The starting design is an antibody Fv modelled against a peptidase S24/S26A/S26B/S26C domain-containing protein, with its binding loops resting across the target's strands and loops.

Target sequence: MQNAIAINQPIKTSQMLFGSDNINDFGNRVQSCRMEGDSMQPTIEPCEVVAFVDCGGRALTSGIYVYTMDAFGRPCLFIKRIEPLADGSLKIISDNHHYETFTLNTDELKDIKIHGRVVASLAVRRFV

Starting design: VH: QVQLVQSGAEVKKPGASVKVSCKASGYTFTNFRMHWVRQAPGQGLEWMGYINPYDGETKYAQNFQDRVTMTRDTSISTAYMELSRLRSDDTAVYYCARRKVRFKPIQGFHYWGQGTTVTVSS VL: DIVMSQSPSSLSASVGDRVTITCKSSQSLLVSSDGINLLAWYQQKPGKSPKLLIYWASTLESGVPDRFSGSGSGTDFTLTISSLQPEDFATYYCQQYYDDPTFGQGTKLEIK

In silico complex, binder last:
């Protein structure tokens, strides 16, 4: 039974990724989402699960972030490398070089919601 | 609407330098890379490199690495391409160009300047 | 660099003709995860800058007439004009953007 969680208990993302319910660090704030495209290859492969932690809704340091923004006439979820810039703009970087680097200016950031900073990714190998 | 307006024609002697300007309007200049492409008379198109106007980051094509300098002035939304140690085979029309889309794979160059003719003759 | 070869280098045709231009790359332009080929076609008229016609090998740019079509995958690509119009007499270029951009040498399409 050591290799299994009780069937009726939810599994926290932090316990799944870090082996403990680390409430004092990232425990109850770790969330996950699926990488749906290839824009972060080879760093994050399509269909991987990314784990992210609350960052106060801001990208204050360089790193990989999960955010939503209206694009293509609808809200879309993005996972990108972000470099914050001195004027409050964000440099948006896809690790896949087939996507061009660009900047979101401060007016565009009014319509963005940053969900968290990515701290890990998990490859998913499906048997069904 | 996006417009890219380039400086006028130049005539130069071998060994000189030329600096071509590209003034952008109709979009936020610092949001997109600016690319440069040249076309010698009766020849095809040759990519020279790009500049990121926000921070000045550049990438140059290998054939131009030691002779090209790309800069910008964000206060006037203008990109510059300077080619030094000119030779007669640098005679060409020089274009600035920009891609359109973000968040999708690269699609090609949607926006082009009108071109700047540079003639290098002795 | 990825070398792009176009064929033919020039072509004479009449209004109403169907025209085919081919482009071959020295390596595959296919992004297998998306099924997208990173290839574009441009039209250029004398004294004018290039105009994007087709991207991802087969997707028509907005505002381009549907008599233009692109096909092919991997290393072999084709631009087809199904019924030539007077305004289609120009030079056509393919361009890869799988890596640093390179262009074909061009195909000049002239009125017969």
């Amino acid at each position: 039974m050591q290799n299994a969680i009780a069937i009726n208990q939810p599994i926290k993302t932090s316990q799944m990724l870090f082996g403990s319910d680390n409430i004092n660090d990232f425990g109850n704030r770790v969330q996950s989402c699926r990488m749906e495209g290839d824009s972060m290859q080879p760093t994050i492969e399509p269909c991987e699960v990314v784990a992210f932690v609350d960052c106060g809704g801001r990208a204050l340091t360089s790193g990989i972030y999960v955010y939503t923004m209206d694009a293509f006439g609808r809200p879309c979820l993005f996972i990108k490398r972000i470099e914050p810039l001195a004027d409050g703009s964000l440099k948006i970087i896809s690790d896949n070089h087939h996507y061009e680097t660009f900047t979101l200016n401060t007016d565009e950031l009014k319509d963005i919601k940053i969900h968290g900073r990515v701290v890990a990714s998990l490859a998913v190998r499906r048997f069904v | 609407q996006v417009q890219l307006v380039q400086s006028g024609a130049e005539v130069k002697k071998p060994g000189a330098s030329v600096k071509v300007s590209c003034k952008a309007s109709g979009y936020t200049f610092t949001n997109f890379r600016m690319h440069w492409v040249r076309q010698a008379p009766g020849q095809g198109l040759e990519w020279m490199g790009y500049i990121n106007p926000y921070d000045g980051e550049t990438k140059y094509a290998q054939n131009f690495q030691d002779r090209v300098t790309m800069t910008r002035d964000t206060s006037i939304s203008t990109a510059y391409m300077e080619l030094s140690r000119l030779r007669s085979d640098d005679t060409a029309v020089y274009y600035c160009a920009r891609r359109k889309v973000r968040f999708k794979p690269i699609q090609g160059f949607h926006y082009w300047g009108q071109g700047t003719t540079v003639t290098v003759s002795s | 660099d990825i070398v792009m070869s176009q064929s033919p280098s020039s072509l004479s045709a009449s209004v109403g003709d169907r025209v085919t231009i081919t482009c071959k790359s020295s390596q595959s332009l296919l992004v297998s995860s998306d099924g997208i080929n990173l290839l574009a076609w441009y039209q250029q008229k004398p004294g004018k800058s290039p105009k994007l016609l087709i991207y991802w090998a087969s997707t028509l740019e907005s505002g381009v007439p549907d008599r233009f079509s692109g096909s092919g995958s991997g290393t072999d690509f084709t631009l087809t004009i199904s019924s030539l119009q007077p305004e289609d007499f120009a030079t056509y270029y393919c361009q890869q953007y799988y890596d640093d951009p390179t262009f074909g040498q061009g195909t000049k399409l002239e009125i017969k």

Binder residues are marked HC (heavy chain) or LC (light chain) and numbered sequentially along each chain, not by an antibody scheme. None of these binders has been made or assayed, and every structure and binding effect is a computed prediction.

The third HC loop meets an aromatic patch on the target and forms salt bridges from HC Arg99 and HC Arg102 to target Glu100 and Glu108, respectively. In the second HC loop, HC Asp55 and HC Glu57 pair with target Lys91. Backbone hydrogen bonds join HC Asn31 to target Thr103 and HC Ile106 to target His98, while the LC lies against target Asp38, His97 and His98. Each mutant is built from and compared with the incumbent, the best design so far.

## Mutant 1: HC Phe103

Changing HC phenylalanine 103 to valine is predicted to be severely damaging. The original ring nestles among target Phe72, Phe78 and Phe102. Valine cannot be placed with confidence, but its short, branched side chain probably spans too little of this aromatic patch. The starting design remains the incumbent.

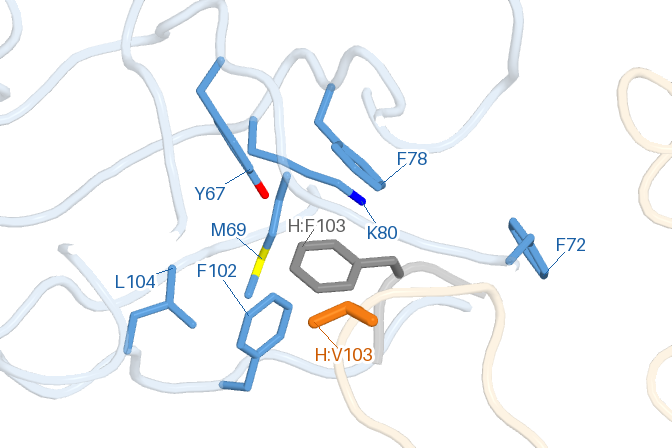
HC phenylalanine 103 (gray) to valine (orange), with target residues including Phe72, Phe78 and Phe102 in blue. Dashes in these pictures mark polar contacts in a single prediction; the description keeps to bonds found in a majority of the models.

## Mutant 2: HC Arg102

The mutant carrying HC arginine 102 to proline scores below the incumbent. Arginine does three jobs: it lies against target Phe102, hydrogen-bonds to the backbone of target Thr103 and forms a salt bridge with target Glu108. Proline's position is uncertain, though with neither charge nor hydrogen-bond donor it presumably gives up both polar interactions.

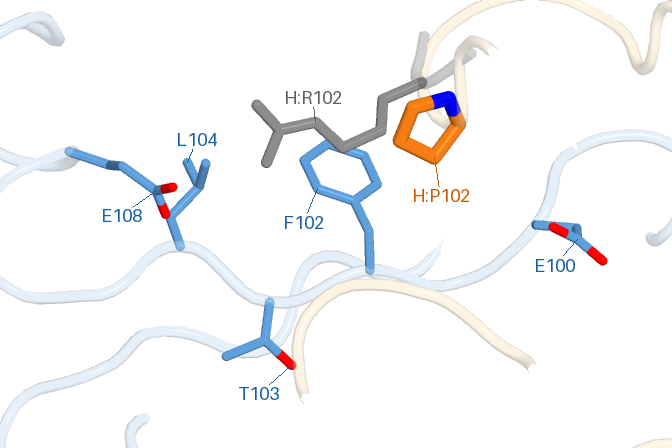
HC arginine 102 to proline, beside target Phe102, Thr103 and Glu108.

## Mutant 3: HC Lys104

With HC lysine 104 to phenylalanine, the Fv is expected to be a weaker binder. Lysine rests against target Phe72, a neighbour that could in principle suit another ring. The model gives no reliable arrangement for the phenylalanine, so the contacts leave this loss unexplained.

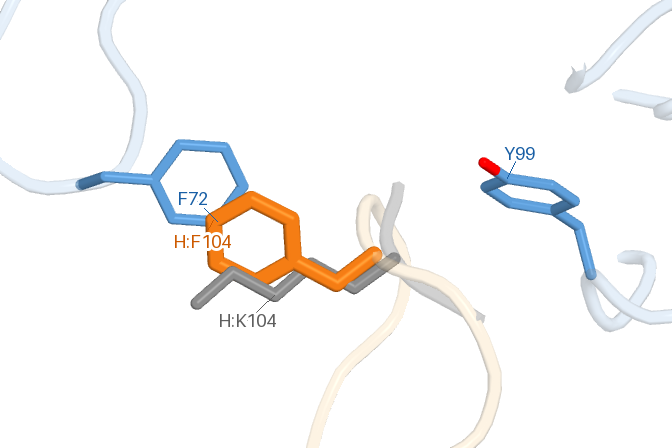
HC lysine 104 to phenylalanine, near target Phe72 and Tyr99.

## Mutant 4: HC Arg102

The substitution of HC arginine 102 to lysine is predicted to be damaging. Lysine keeps the positive charge but replaces the flat guanidinium group with a single amine. No dependable geometry emerges; one inference is that the amine cannot serve target Glu108 and the target Thr103 backbone at once.

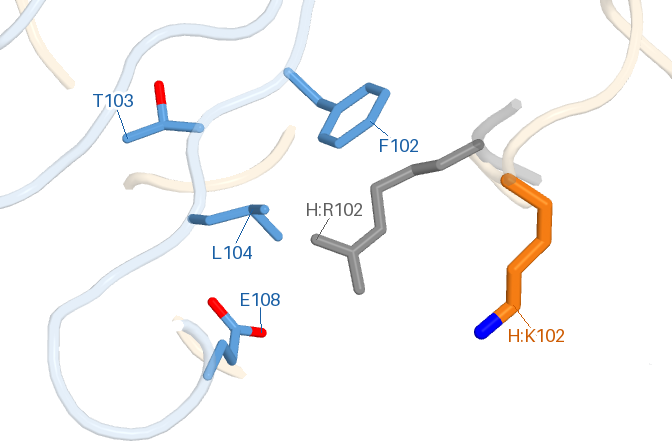
HC arginine 102 to lysine, with target Phe102, Thr103 and Glu108.

## Mutant 5: HC Arg102

HC arginine 102 to tyrosine scores below the incumbent. A ring might preserve packing against target Phe102, although the model does not settle where it sits. Being neutral, tyrosine cannot reproduce the salt bridge to target Glu108, which may contribute to the decline.

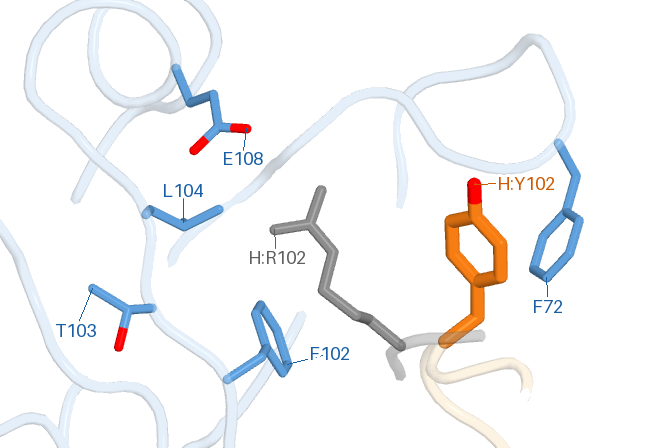
HC arginine 102 to tyrosine, among target Phe72, Phe102 and Glu108.

## Mutant 6: HC Arg102

Changing HC arginine 102 to aspartate is expected to give a much weaker binder. The new side chain's placement is unresolved. Beyond forfeiting arginine's reach and hydrogen-bond donors, it reverses the charge facing target Glu108, plausibly turning attraction into repulsion.

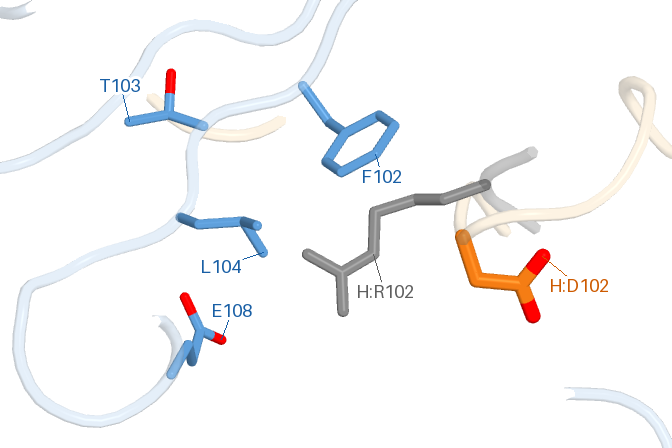
HC arginine 102 to aspartate, near target Thr103, Leu104 and Glu108.

## Mutant 7: HC Phe103

HC phenylalanine 103 to arginine is predicted to be damaging. With no trustworthy structure, the explanation rests on chemistry: a charged group is a poor partner for the target's three phenylalanines. Arginine's long stem may retain some packing, which would fit a smaller penalty than valine's. The starting design is still the incumbent.

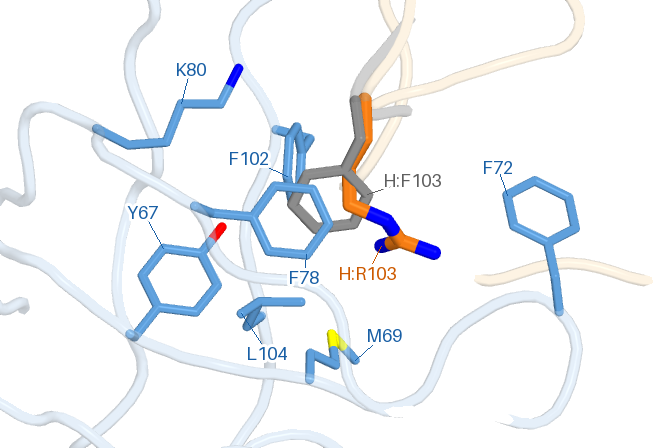
HC phenylalanine 103 to arginine, with target Phe72, Phe78 and Phe102.

## Mutant 8: HC Tyr54

The substitution of HC tyrosine 54 to histidine is predicted to be advantageous, and this mutant becomes the incumbent. Tyrosine leans on target Leu85 and Asp87 and hydrogen-bonds to the latter. Histidine keeps the leucine contact and the hydrogen bond without pressing against the aspartate. The smaller ring may fit this partly polar site more comfortably, even though HC Asp55 now lies near the like charge of target Glu83.

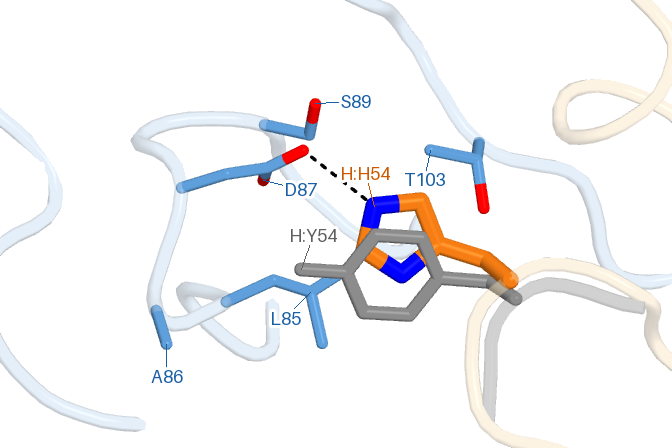
HC tyrosine 54 to histidine, beside target Leu85 and Asp87.

## Mutant 9: HC Pro105

The mutant with HC proline 105 to lysine scores far below the incumbent. Proline sits against target Tyr99 and restricts the backbone of its own loop. Lysine is not reliably located, but a flexible, charged residue could disturb both that packing and the loop's shape.

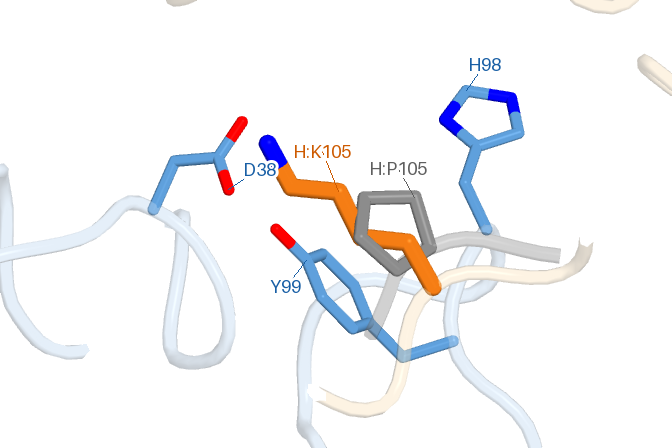
HC proline 105 to lysine, near target Asp38, His98 and Tyr99.

## Mutant 10: HC Phe103

After HC phenylalanine 103 is changed to threonine, the Fv is expected to be a far weaker binder. The new contacts cannot be assigned with confidence. Threonine resembles valine in shape, and their large losses suggest that a small branched side chain, polar or not, leaves the target's aromatic patch poorly covered.

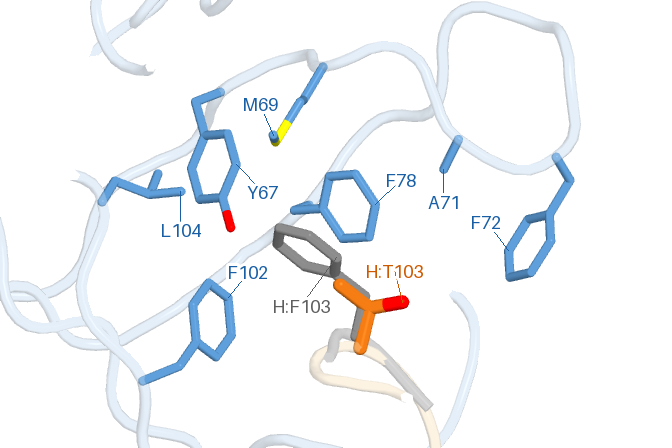
HC phenylalanine 103 to threonine, among target Met69, Phe72, Phe78 and Phe102.

## Mutant 11: LC Ser33

LC serine 33 to glutamine is predicted to be tolerated, scoring about level with the incumbent. Serine hydrogen-bonds to target Asp38, whereas glutamine lies against target Asp38 and Pro46. The added packing appears to offset the lost bond, and the substitution is not carried forward.

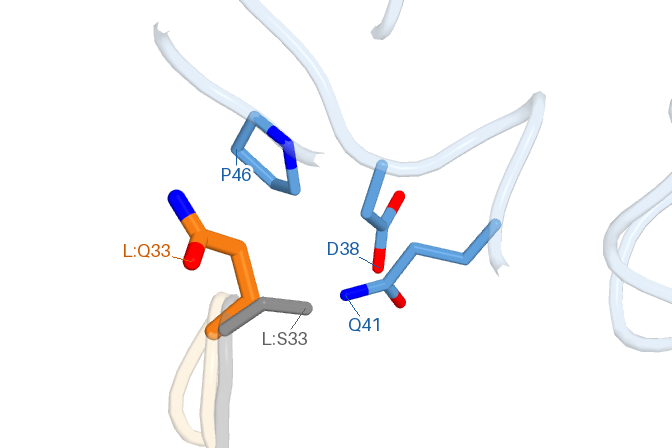
LC serine 33 to glutamine, with target Asp38, Gln41 and Pro46.

## Mutant 12: LC Ser33

Changing LC serine 33 to tyrosine is expected to give a stronger binder, which becomes the incumbent and retains HC His54. Serine's hydrogen bond gives way to packing across target Gly37, Asp38 and Pro46. A broad, rigid ring probably covers this surface better than serine or glutamine does. Elsewhere, HC Phe103 gains contact with target Met69, which may also help.

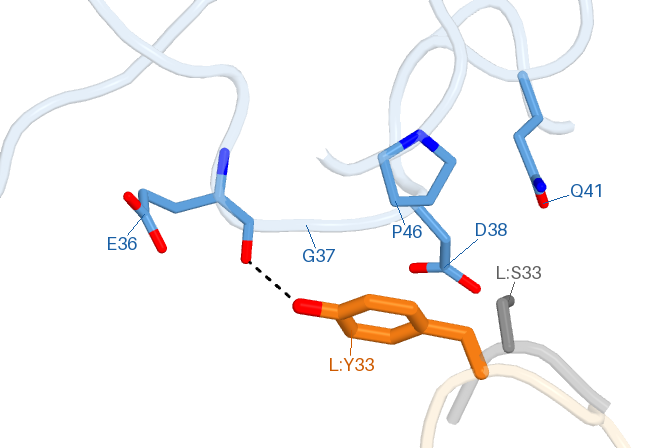
LC serine 33 to tyrosine, beside target Gly37, Asp38 and Pro46.

## Mutant 13: HC Arg33

HC arginine 33 to lysine is predicted to be highly damaging. In the incumbent, arginine lies along target Glu100 and Thr101 and hydrogen-bonds to the threonine. Lysine preserves the charge and the packing but loses that bond, suggesting that the guanidinium group's reach and geometry matter here.

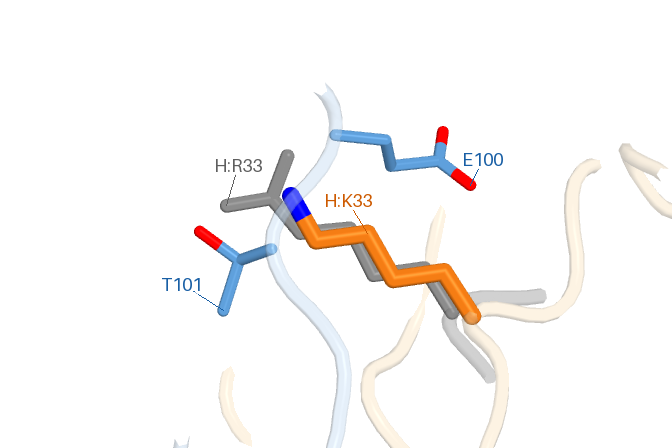
HC arginine 33 to lysine, next to target Glu100 and Thr101.

## Mutant 14: HC Arg102

With HC arginine 102 to tryptophan, the design scores far below the incumbent. Tryptophan finds hydrophobic partners in target Met69, Phe102 and Leu104, but the hydrogen bond to target Thr103 and the salt bridge to target Glu108 disappear. Neighbouring HC Phe103 also loses contact with target Phe102. The bulky ring thus seems to sacrifice polar anchoring while disturbing its neighbour.

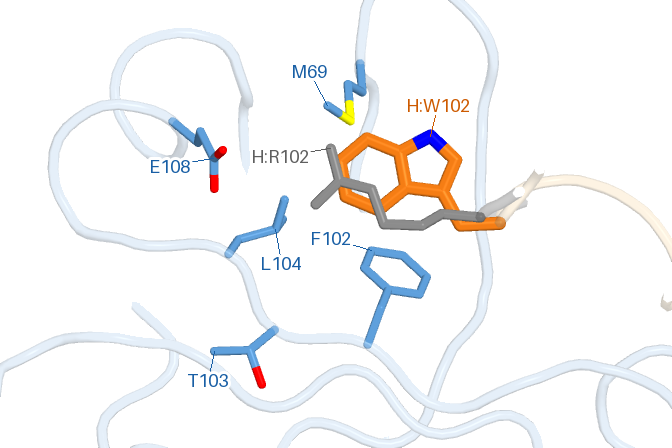
HC arginine 102 to tryptophan, with target Met69, Phe102, Leu104 and Glu108.

## Mutant 15: HC Asn52

The mutant carrying HC asparagine 52 to aspartate scores above the incumbent and replaces it. Asparagine only grazes target Lys91, Thr101 and Thr103. Aspartate, nearly identical in size, forms a salt bridge with target Lys91, joining HC Asp55 and HC Glu57. The gain probably comes from adding a complementary charge without adding bulk.

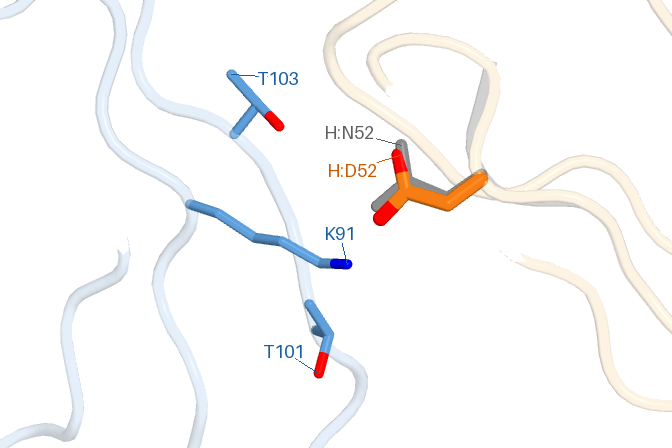
HC asparagine 52 to aspartate, near target Lys91, Thr101 and Thr103.

## The resulting design

The best design combines HC tyrosine 54 to histidine, LC serine 33 to tyrosine and HC asparagine 52 to aspartate. It scores far above the starting design, and its interface is predicted with confidence.

Final design: VH: QVQLVQSGAEVKKPGASVKVSCKASGYTFTNFRMHWVRQAPGQGLEWMGYIDPHDGETKYAQNFQDRVTMTRDTSISTAYMELSRLRSDDTAVYYCARRKVRFKPIQGFHYWGQGTTVTVSS VL: DIVMSQSPSSLSASVGDRVTITCKSSQSLLVSYDGINLLAWYQQKPGKSPKLLIYWASTLESGVPDRFSGSGSGTDFTLTISSLQPEDFATYYCQQYYDDPTFGQGTKLEIK

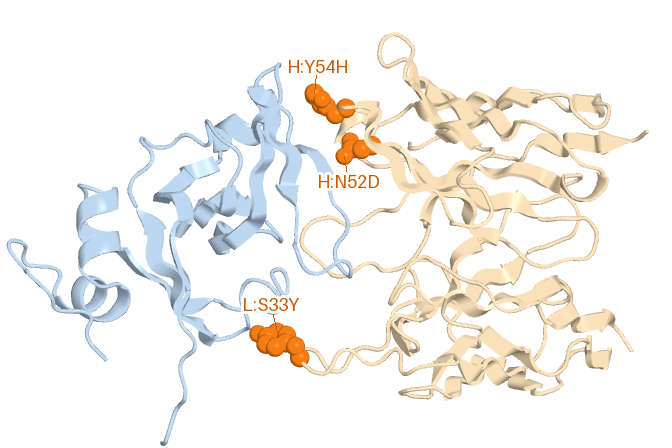
The whole final complex, with the target in pale blue, the binder in pale orange and the side chains that differ from the start as orange spheres.

Against this target, the predictions favor a third HC loop that combines hydrophobic packing with precise polar contacts. HC 103 calls for a large nonpolar ring against target Met69, Phe78 and Phe102. HC 102 calls for arginine, which reaches both the target Thr103 backbone and target Glu108. HC Lys104 and HC Pro105, against target Phe72 and Tyr99, each outperform the one alternative tried.

Around this core, the predictions favor arginine at HC 33 to hydrogen-bond with target Thr101, and an acid at HC 52 facing target Lys91. They also prefer a compact hydrogen-bonding ring at HC 54 beside target Leu85 and Asp87, and a broad aromatic at LC 33 over target Gly37, Asp38 and Pro46. HC Ile106, LC Leu38 and LC Tyr98 gather around target His98, although no mutant probes their contribution.

The predictions argue against small or charged residues at HC 103, lysine in place of HC Pro105, and above all an acid or tryptophan among the replacements at HC 102. Even lysine is a poor stand-in for arginine at HC 33 and HC 102, where the target appears to need hydrogen-bond geometry that positive charge alone does not supply.